The target was a winged helix domain-containing protein from Alphaproteobacteria.

Target sequence: MARLSRKFIVDYPSGQLELTLTGQPCRTLIALIEYPKGITSGDVSVWGWGYRLSAYVHQLRHEHGLDIAMLKEPHIVPGGKGWHGRYKLITTVKLLGVEGFENDCS

Starting antibody Fv, with VH and VL each numbered sequentially: VH: QVQLQQSGAELVKPGASVKLSCKASGYTFTSYQINWVRQRPEQGLEWIGWITPKNGNTQYNEKFKGKATLTTDTSSSTAYMQLSRLTSEDSAVYFCARNDNTPGLKYWGQGTLVTVSA VL: DIVMTQSPATLSVTPGDRVSLSCRASQSVSSYLHWYQQKSHESPRLLIKYASTLVSGIPSRFSGSGSGSDFTLSINSVEPEDVGVYYCQNVYAVPWTFGAGTKLELK

All structures and binding effects described here were predicted by computation, not measured in experiments.

## Design 1

VH P103F with VL S31R scored below the starting antibody. VH P103, in CDR-H3, had rested against target Y12 and L17, whereas VL S31, in CDR-L1, had no stable contact. The variant could not be placed reliably. Phenylalanine may have been too bulky for the proline's site, but the two substitutions were not separated.

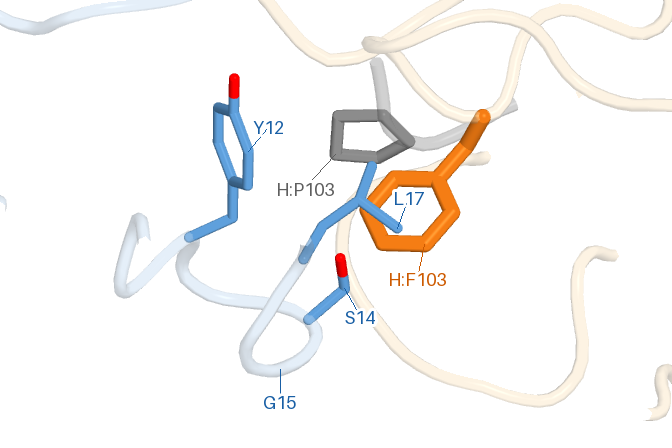
VH P103F near target Y12, S14 and L17, with the old side chain gray, the new one orange and target residues blue. These views use one predicted model apiece and draw its polar contacts as dashes; a bond that most other predictions lack is treated as absent in the text.

## Design 2

VL Y92H alone weakened predicted binding. In CDR-L3, the tyrosine had packed against target P13 while its backbone hydrogen-bonded to that of target S14. Histidine gave no dependable pose. Aromatic faces stack well on proline, and a smaller, more polar ring probably served this target loop less well.

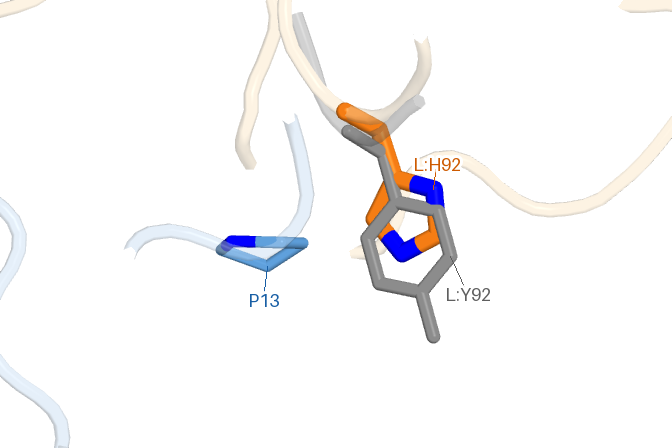
VL Y92H beside target P13.

## Design 3

Combining VH S31V, N99E and N101T also scored below the parent. VH S31 had hydrogen-bonded to target K7, VH N99 had grazed target L17, and VH N101 had met target L19 and bonded to the T20 backbone. The new pose was uncertain. Valine has no hydroxyl to offer lysine, and glutamate suits a leucine neighbor poorly, so several costs were plausible.

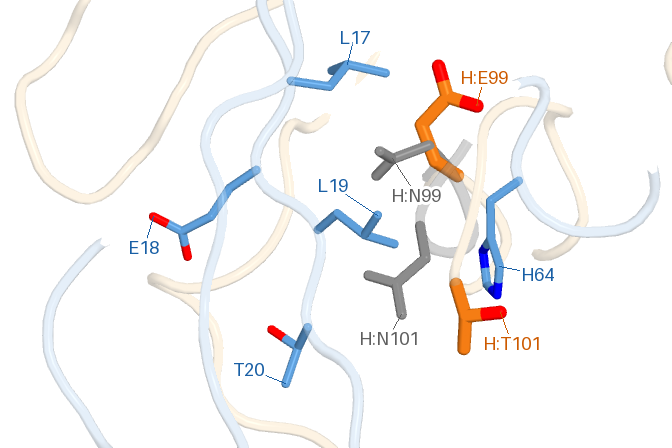
VH N101T and N99E overlaid on the parent's pose, near target L17, L19 and T20.

## Design 4

With VL S31R and K49R, predicted binding was stronger, and this design became the parent. VL R31 reached target R61, G65 and L66 lightly, where serine had made no lasting contact. At framework position VL 49, arginine kept the salt bridge to target E63 but lost lysine's packing and backbone hydrogen bond. VH T102 also gained hydrogen bonds to target Y12 and the H64 backbone. The longer reach at VL 31 may have helped, though neither substitution was tested alone.

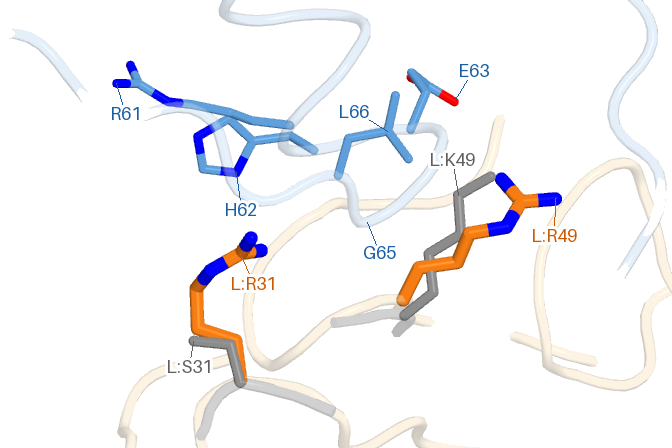
VL K49R and S31R facing target R61, E63, G65 and L66.

## Design 5

VH P103S, VL Y32M and VL A93L together scored far below the parent. VH P103 had covered target Y12 and L17, VL Y32 had packed on target P13 and bonded to the G65 backbone, and VL A93 had brushed target S14. No reliable pose emerged. Losing both a rigid proline and a tyrosine that linked two target loops could explain the drop.

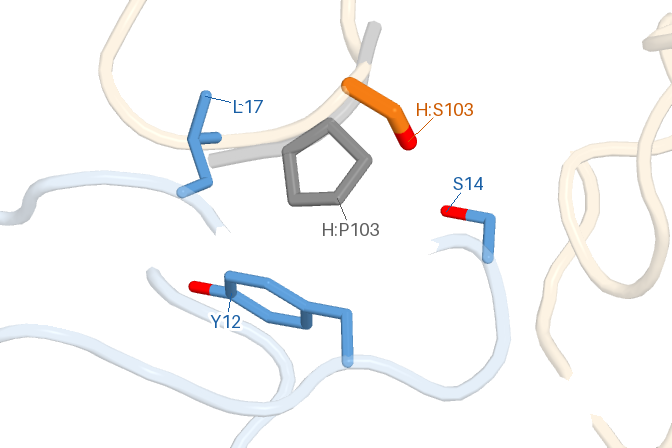
VH P103S overlaid on the parent's pose, near target Y12, S14 and L17.

## Design 6

The single substitution VL Y50F scored above the parent and was carried forward. This CDR-L2 ring had packed on target H64 and G65, and as phenylalanine it also packed on E63. In the parent, the tyrosine had made no hydrogen bond to the target, so removing its hydroxyl may have spared the cost of burying an unpaired polar group. The gain came despite lost contacts between CDR-H3 and target Y12, L17 and T20.

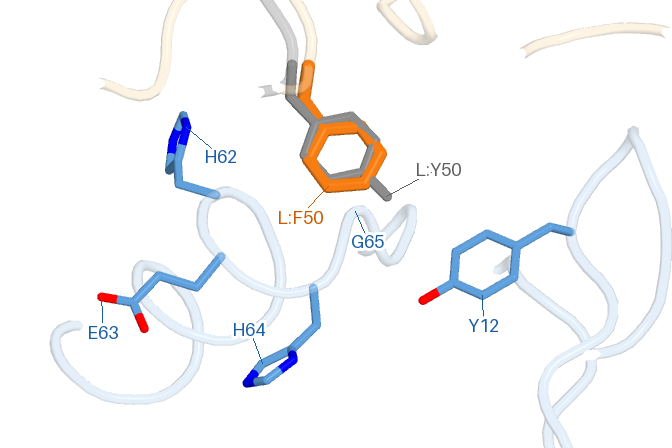
VL Y50F against target E63, H64 and G65.

## Design 7

Predicted binding strengthened again with VH N55D and the reversion VL R49K, and both were kept. VL R49 had by now been only skimming target H62 and E63. Lysine restored the salt bridge, packing and backbone hydrogen bond with E63, suggesting that it fitted this acidic helix residue better. VH 55, in CDR-H2, made no stable contact in either form, leaving its share unknown.

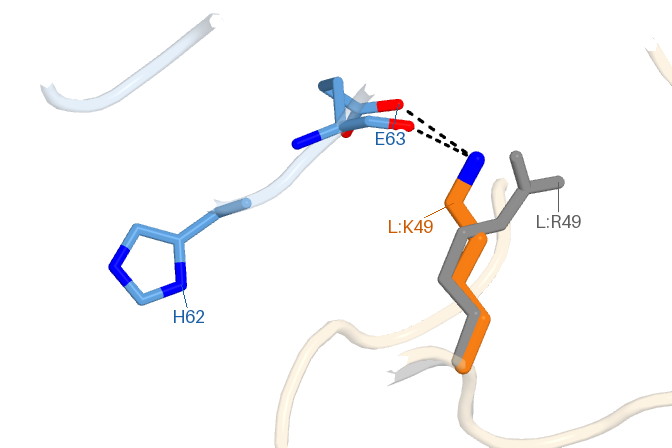
VL R49K beside target H62 and E63.

## Design 8

VH P103A plus VL V91K made predicted binding far weaker, and the pose became uncertain. Alanine offered less surface than proline for target Y12 and L17. VL V91 had bonded to target S14 through its backbone, which lysine could do in principle, but a long charged side chain may have been hard to accommodate there.

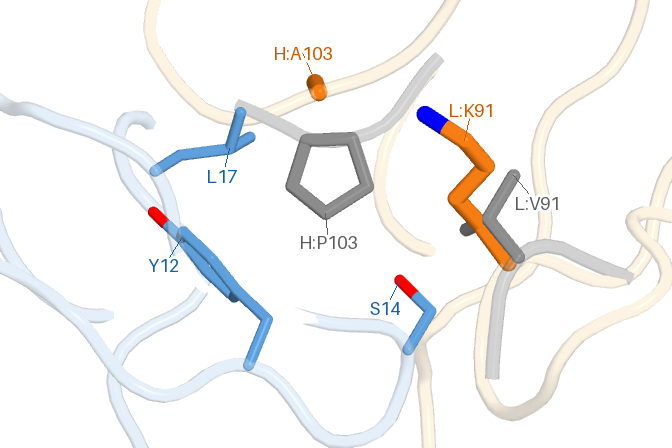
VH P103A and VL V91K overlaid on the parent's pose, near target Y12, S14 and L17.

## Design 9

The trio VH Q33N, N101D and P103I fell far below the parent. VH Q33, in CDR-H1, had packed on target L17, VH N101 on L19, and VH P103 on Y12 and L17. All three contacts with these target strands were altered at once, and the model could not settle on a pose.

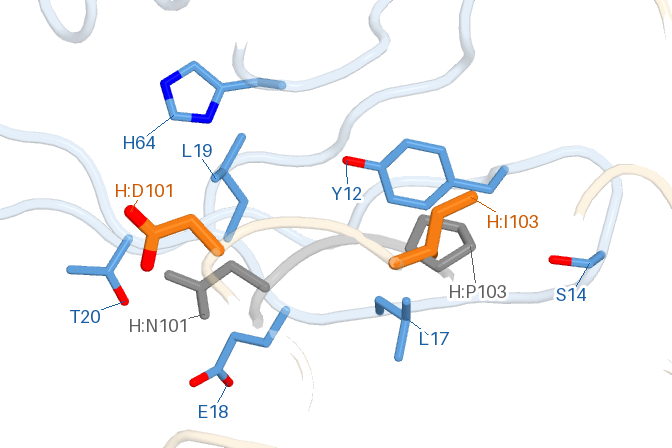
VH P103I and N101D near target Y12, L17 and L19.

## Design 10

VH Q33N and P103I, with VH N101 left intact, still gave far weaker predicted binding. Again the placement was unreliable, so the aspartate was not required for the loss. The shorter asparagine might have fallen short of target L17, while branched isoleucine might have reshaped the loop next to the same residue.

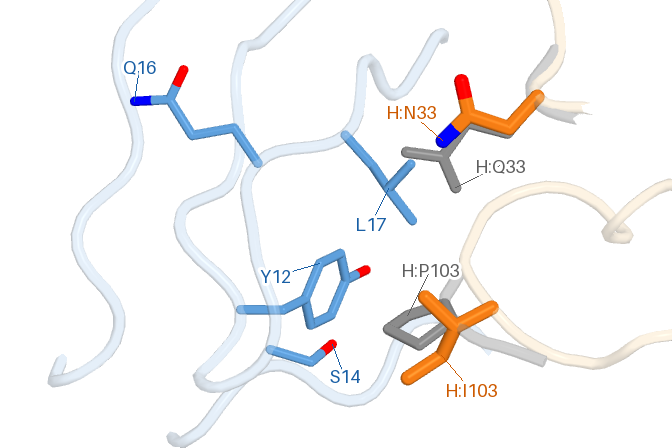
VH P103I and Q33N overlaid on the parent's pose, near target Y12 and L17.

## Design 11

Pairing VH N101D with P103I likewise scored far below the parent. Here the contacts could be read: VH I103 kept target Y12 but lost L17, VH D101 only grazed target L17 and L19, and VL Y32 lost its packing on target Y12. VH D100 also came close to target E63, a probable repulsion between acids. CDR-H3 appeared to sit less snugly.

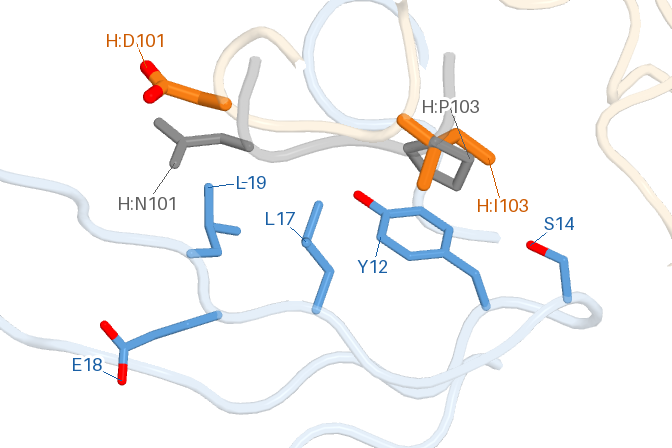
VH P103I and N101D beside target Y12, L17 and L19.

## Design 12

VH D100S with P103I weakened predicted binding, though less severely. VH 100 had no stable contact before or after, and VH I103 retained both target Y12 and L17. VH N101 and T102 gained hydrogen bonds, while packing was lost between VH T102 and target H64, and between VL Y32 and target Y12. These mixed changes did not clearly explain the result. Proline's constraint on the loop may have mattered more than its hydrophobic surface.

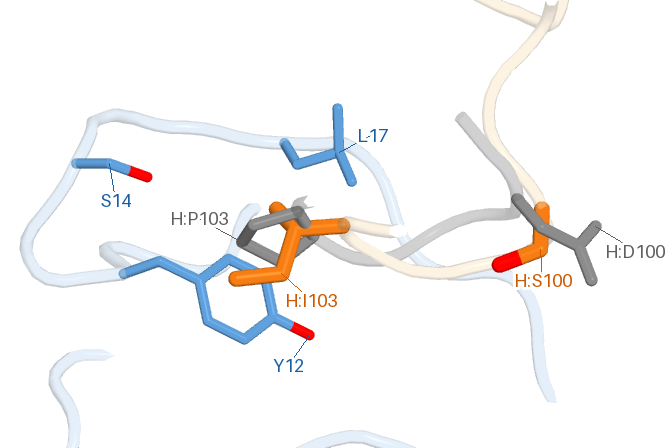
VH P103I and D100S near target Y12, S14 and L17.

## Design 13

VH N101D, T102M and L105M scored above the parent and replaced it. VH D101 kept the packing on target L19, added a hydrogen bond to the T20 backbone, and bonded through its own backbone to target H64. VH M102 packed on H64 as threonine had, and VH 105 remained without stable contact. VH S31 regained its bond to target K7, although VH P103 lost target L17 and VL Y32 lost target Y12.

Aspartate accepts hydrogen bonds well, which may have helped anchor the loop. No substitution could take sole credit, but VH N101D, previously seen only alongside P103I, was evidently compatible with a gain.

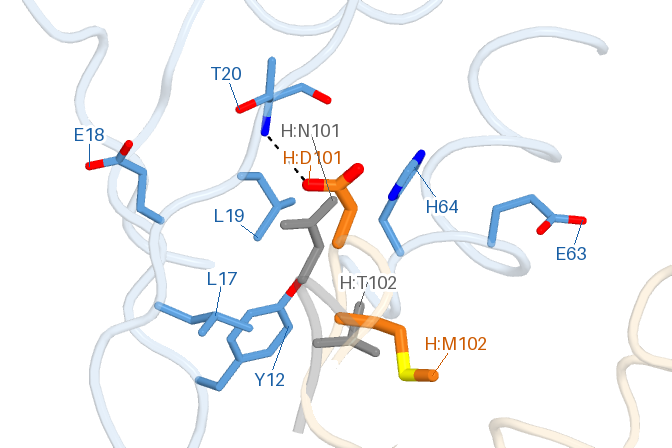
VH N101D and T102M near target L19, T20 and H64.

## Design 14

VH S31N left predicted binding essentially unchanged, and the parent stayed. Asparagine hydrogen-bonded to target K7 just as serine had, suggesting that either small polar acceptor could do the job.

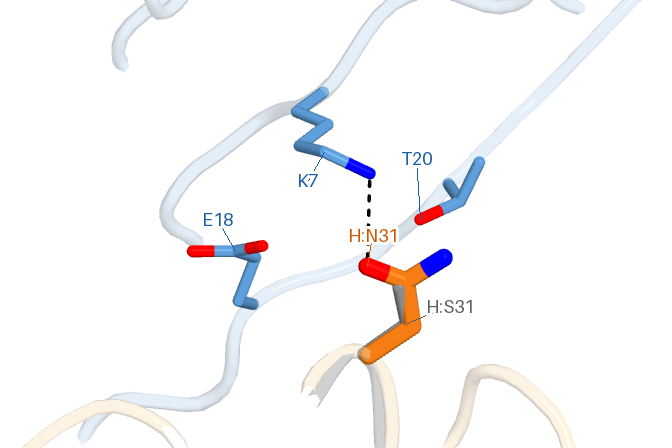
VH S31N near target K7, E18 and T20.

## Design 15

Predicted binding was far weaker with VH N99W and VL F50Y. VH N99 had lightly touched target L17, and VL F50 had packed on target H64 and G65. The variant lacked a trustworthy pose. Since earlier parents had bound in the model with tyrosine at VL 50, crowding by tryptophan seemed the likelier main cause.

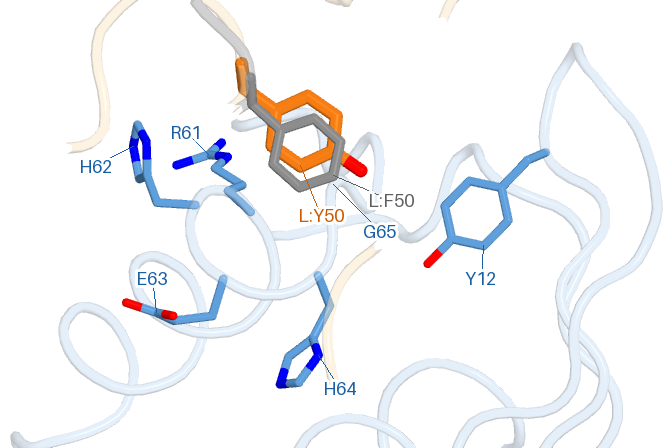
VL F50Y overlaid on the parent's pose, near target E63, H64 and G65.

## Design 16

VL F50I with Y92W scored below the parent. VL W92 preserved the packing on target P13 and the backbone bond to S14. VL I50, however, only skimmed target R61 through G65, where phenylalanine had packed on H64 and G65. VH D101 lost its bond to target T20 and VL R31 its packing on target G65, though some packing was gained elsewhere. A flat ring probably covered the exposed glycine better than a branched chain did.

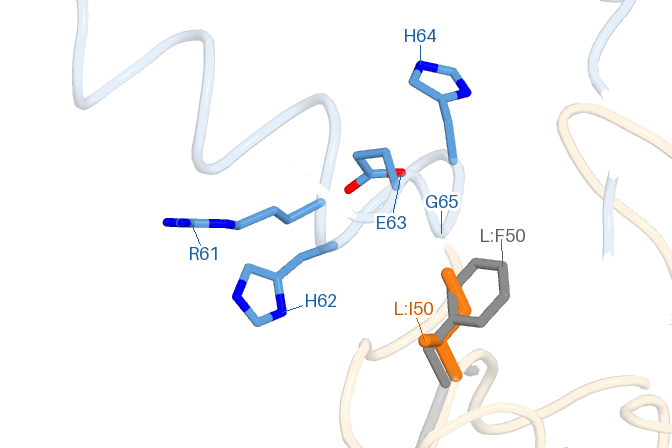
VL F50I facing target R61 through G65.

## Design 17

VH Q33D, D101N and P103R scored far below the parent. The antibody adopted a different pose, in which these positions left target L17, L19, T20, H64 and Y12. Instead, VH D33 formed a salt bridge with target K37, VH N101 bonded to target K88 and the P36 backbone, and VH R103 bonded to the backbone of target L89 and I90. Charges at two former packing positions may have disfavored the original site.

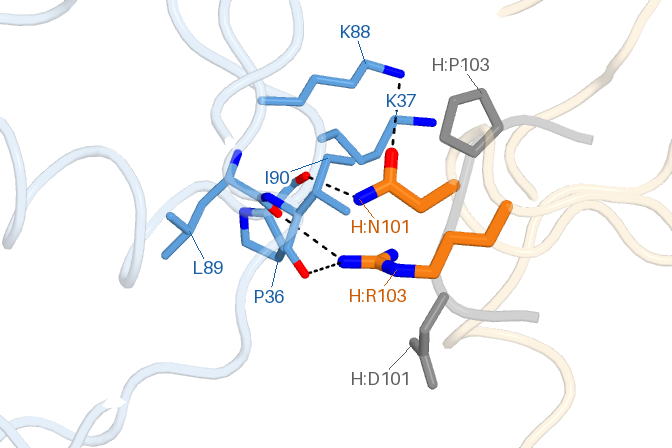
VH D101N and P103R near target P36, K88, L89 and I90, with the parent overlaid on the variant's pose.

## Design 18

VH K54R, VL F50Y and VL W96E gave far weaker predicted binding, with no dependable pose. VH K54 had formed a salt bridge with target E18, a role arginine could plausibly fill, and VL F50 had covered target H64 and G65. VL W96 had both packed on and hydrogen-bonded to target S14. Replacing that large ring with an acid was the most drastic change, though its effect was not isolated.

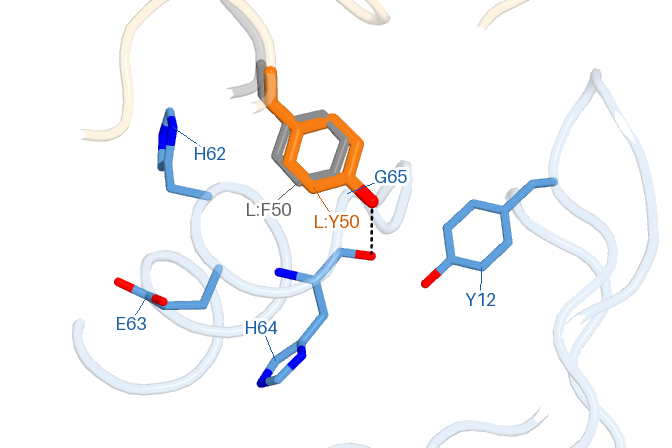
VL F50Y near target E63, H64 and G65.

## The overall result

Design 13 was the best, scoring far above the start with a confidently predicted interface. It carried VH N55D, N101D, T102M and L105M, and VL S31R and Y50F.

Final sequence: VH: QVQLQQSGAELVKPGASVKLSCKASGYTFTSYQINWVRQRPEQGLEWIGWITPKDGNTQYNEKFKGKATLTTDTSSSTAYMQLSRLTSEDSAVYFCARNDDMPGMKYWGQGTLVTVSA VL: DIVMTQSPATLSVTPGDRVSLSCRASQSVSRYLHWYQQKSHESPRLLIKFASTLVSGIPSRFSGSGSGSDFTLSINSVEPEDVGVYYCQNVYAVPWTFGAGTKLELK

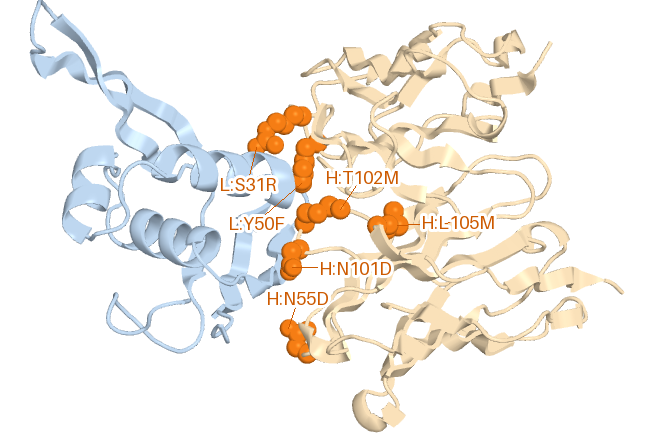
The final complex, with the target pale blue, the binder pale orange and side chains that differ from the start as orange spheres.

## What the target wants

Around target R61 through L66, the predictions favored phenylalanine at VL 50 over H64 and G65, and lysine at VL 49 against E63. Backbone hydrogen bonds came from VL R31 to target R61 and L66, VL Y32 to G65, and VL T53 to H62. At target P13 and S14, they favored large aromatics, VL Y32, Y92 and W96, with VL V94 adding packing.

Along the target strands, the preferred arrangement had VH P103 on Y12, VH Q33 on L17, and VH D101 at L19 and T20, with VH M102 covering target H64 nearby. Serine or asparagine at VH 31 met target K7, and VH K54 paired with target E18.

The predictions argued against histidine at VL 92 and, less directly, against replacing VH P103, where every replacement scored lower but always accompanied other substitutions. With the same caveat, they disfavored bulk or charge at VH 99, charge at VH 33, VL 91 or VL 96, and loss of the ring at VL 32 or VL 50.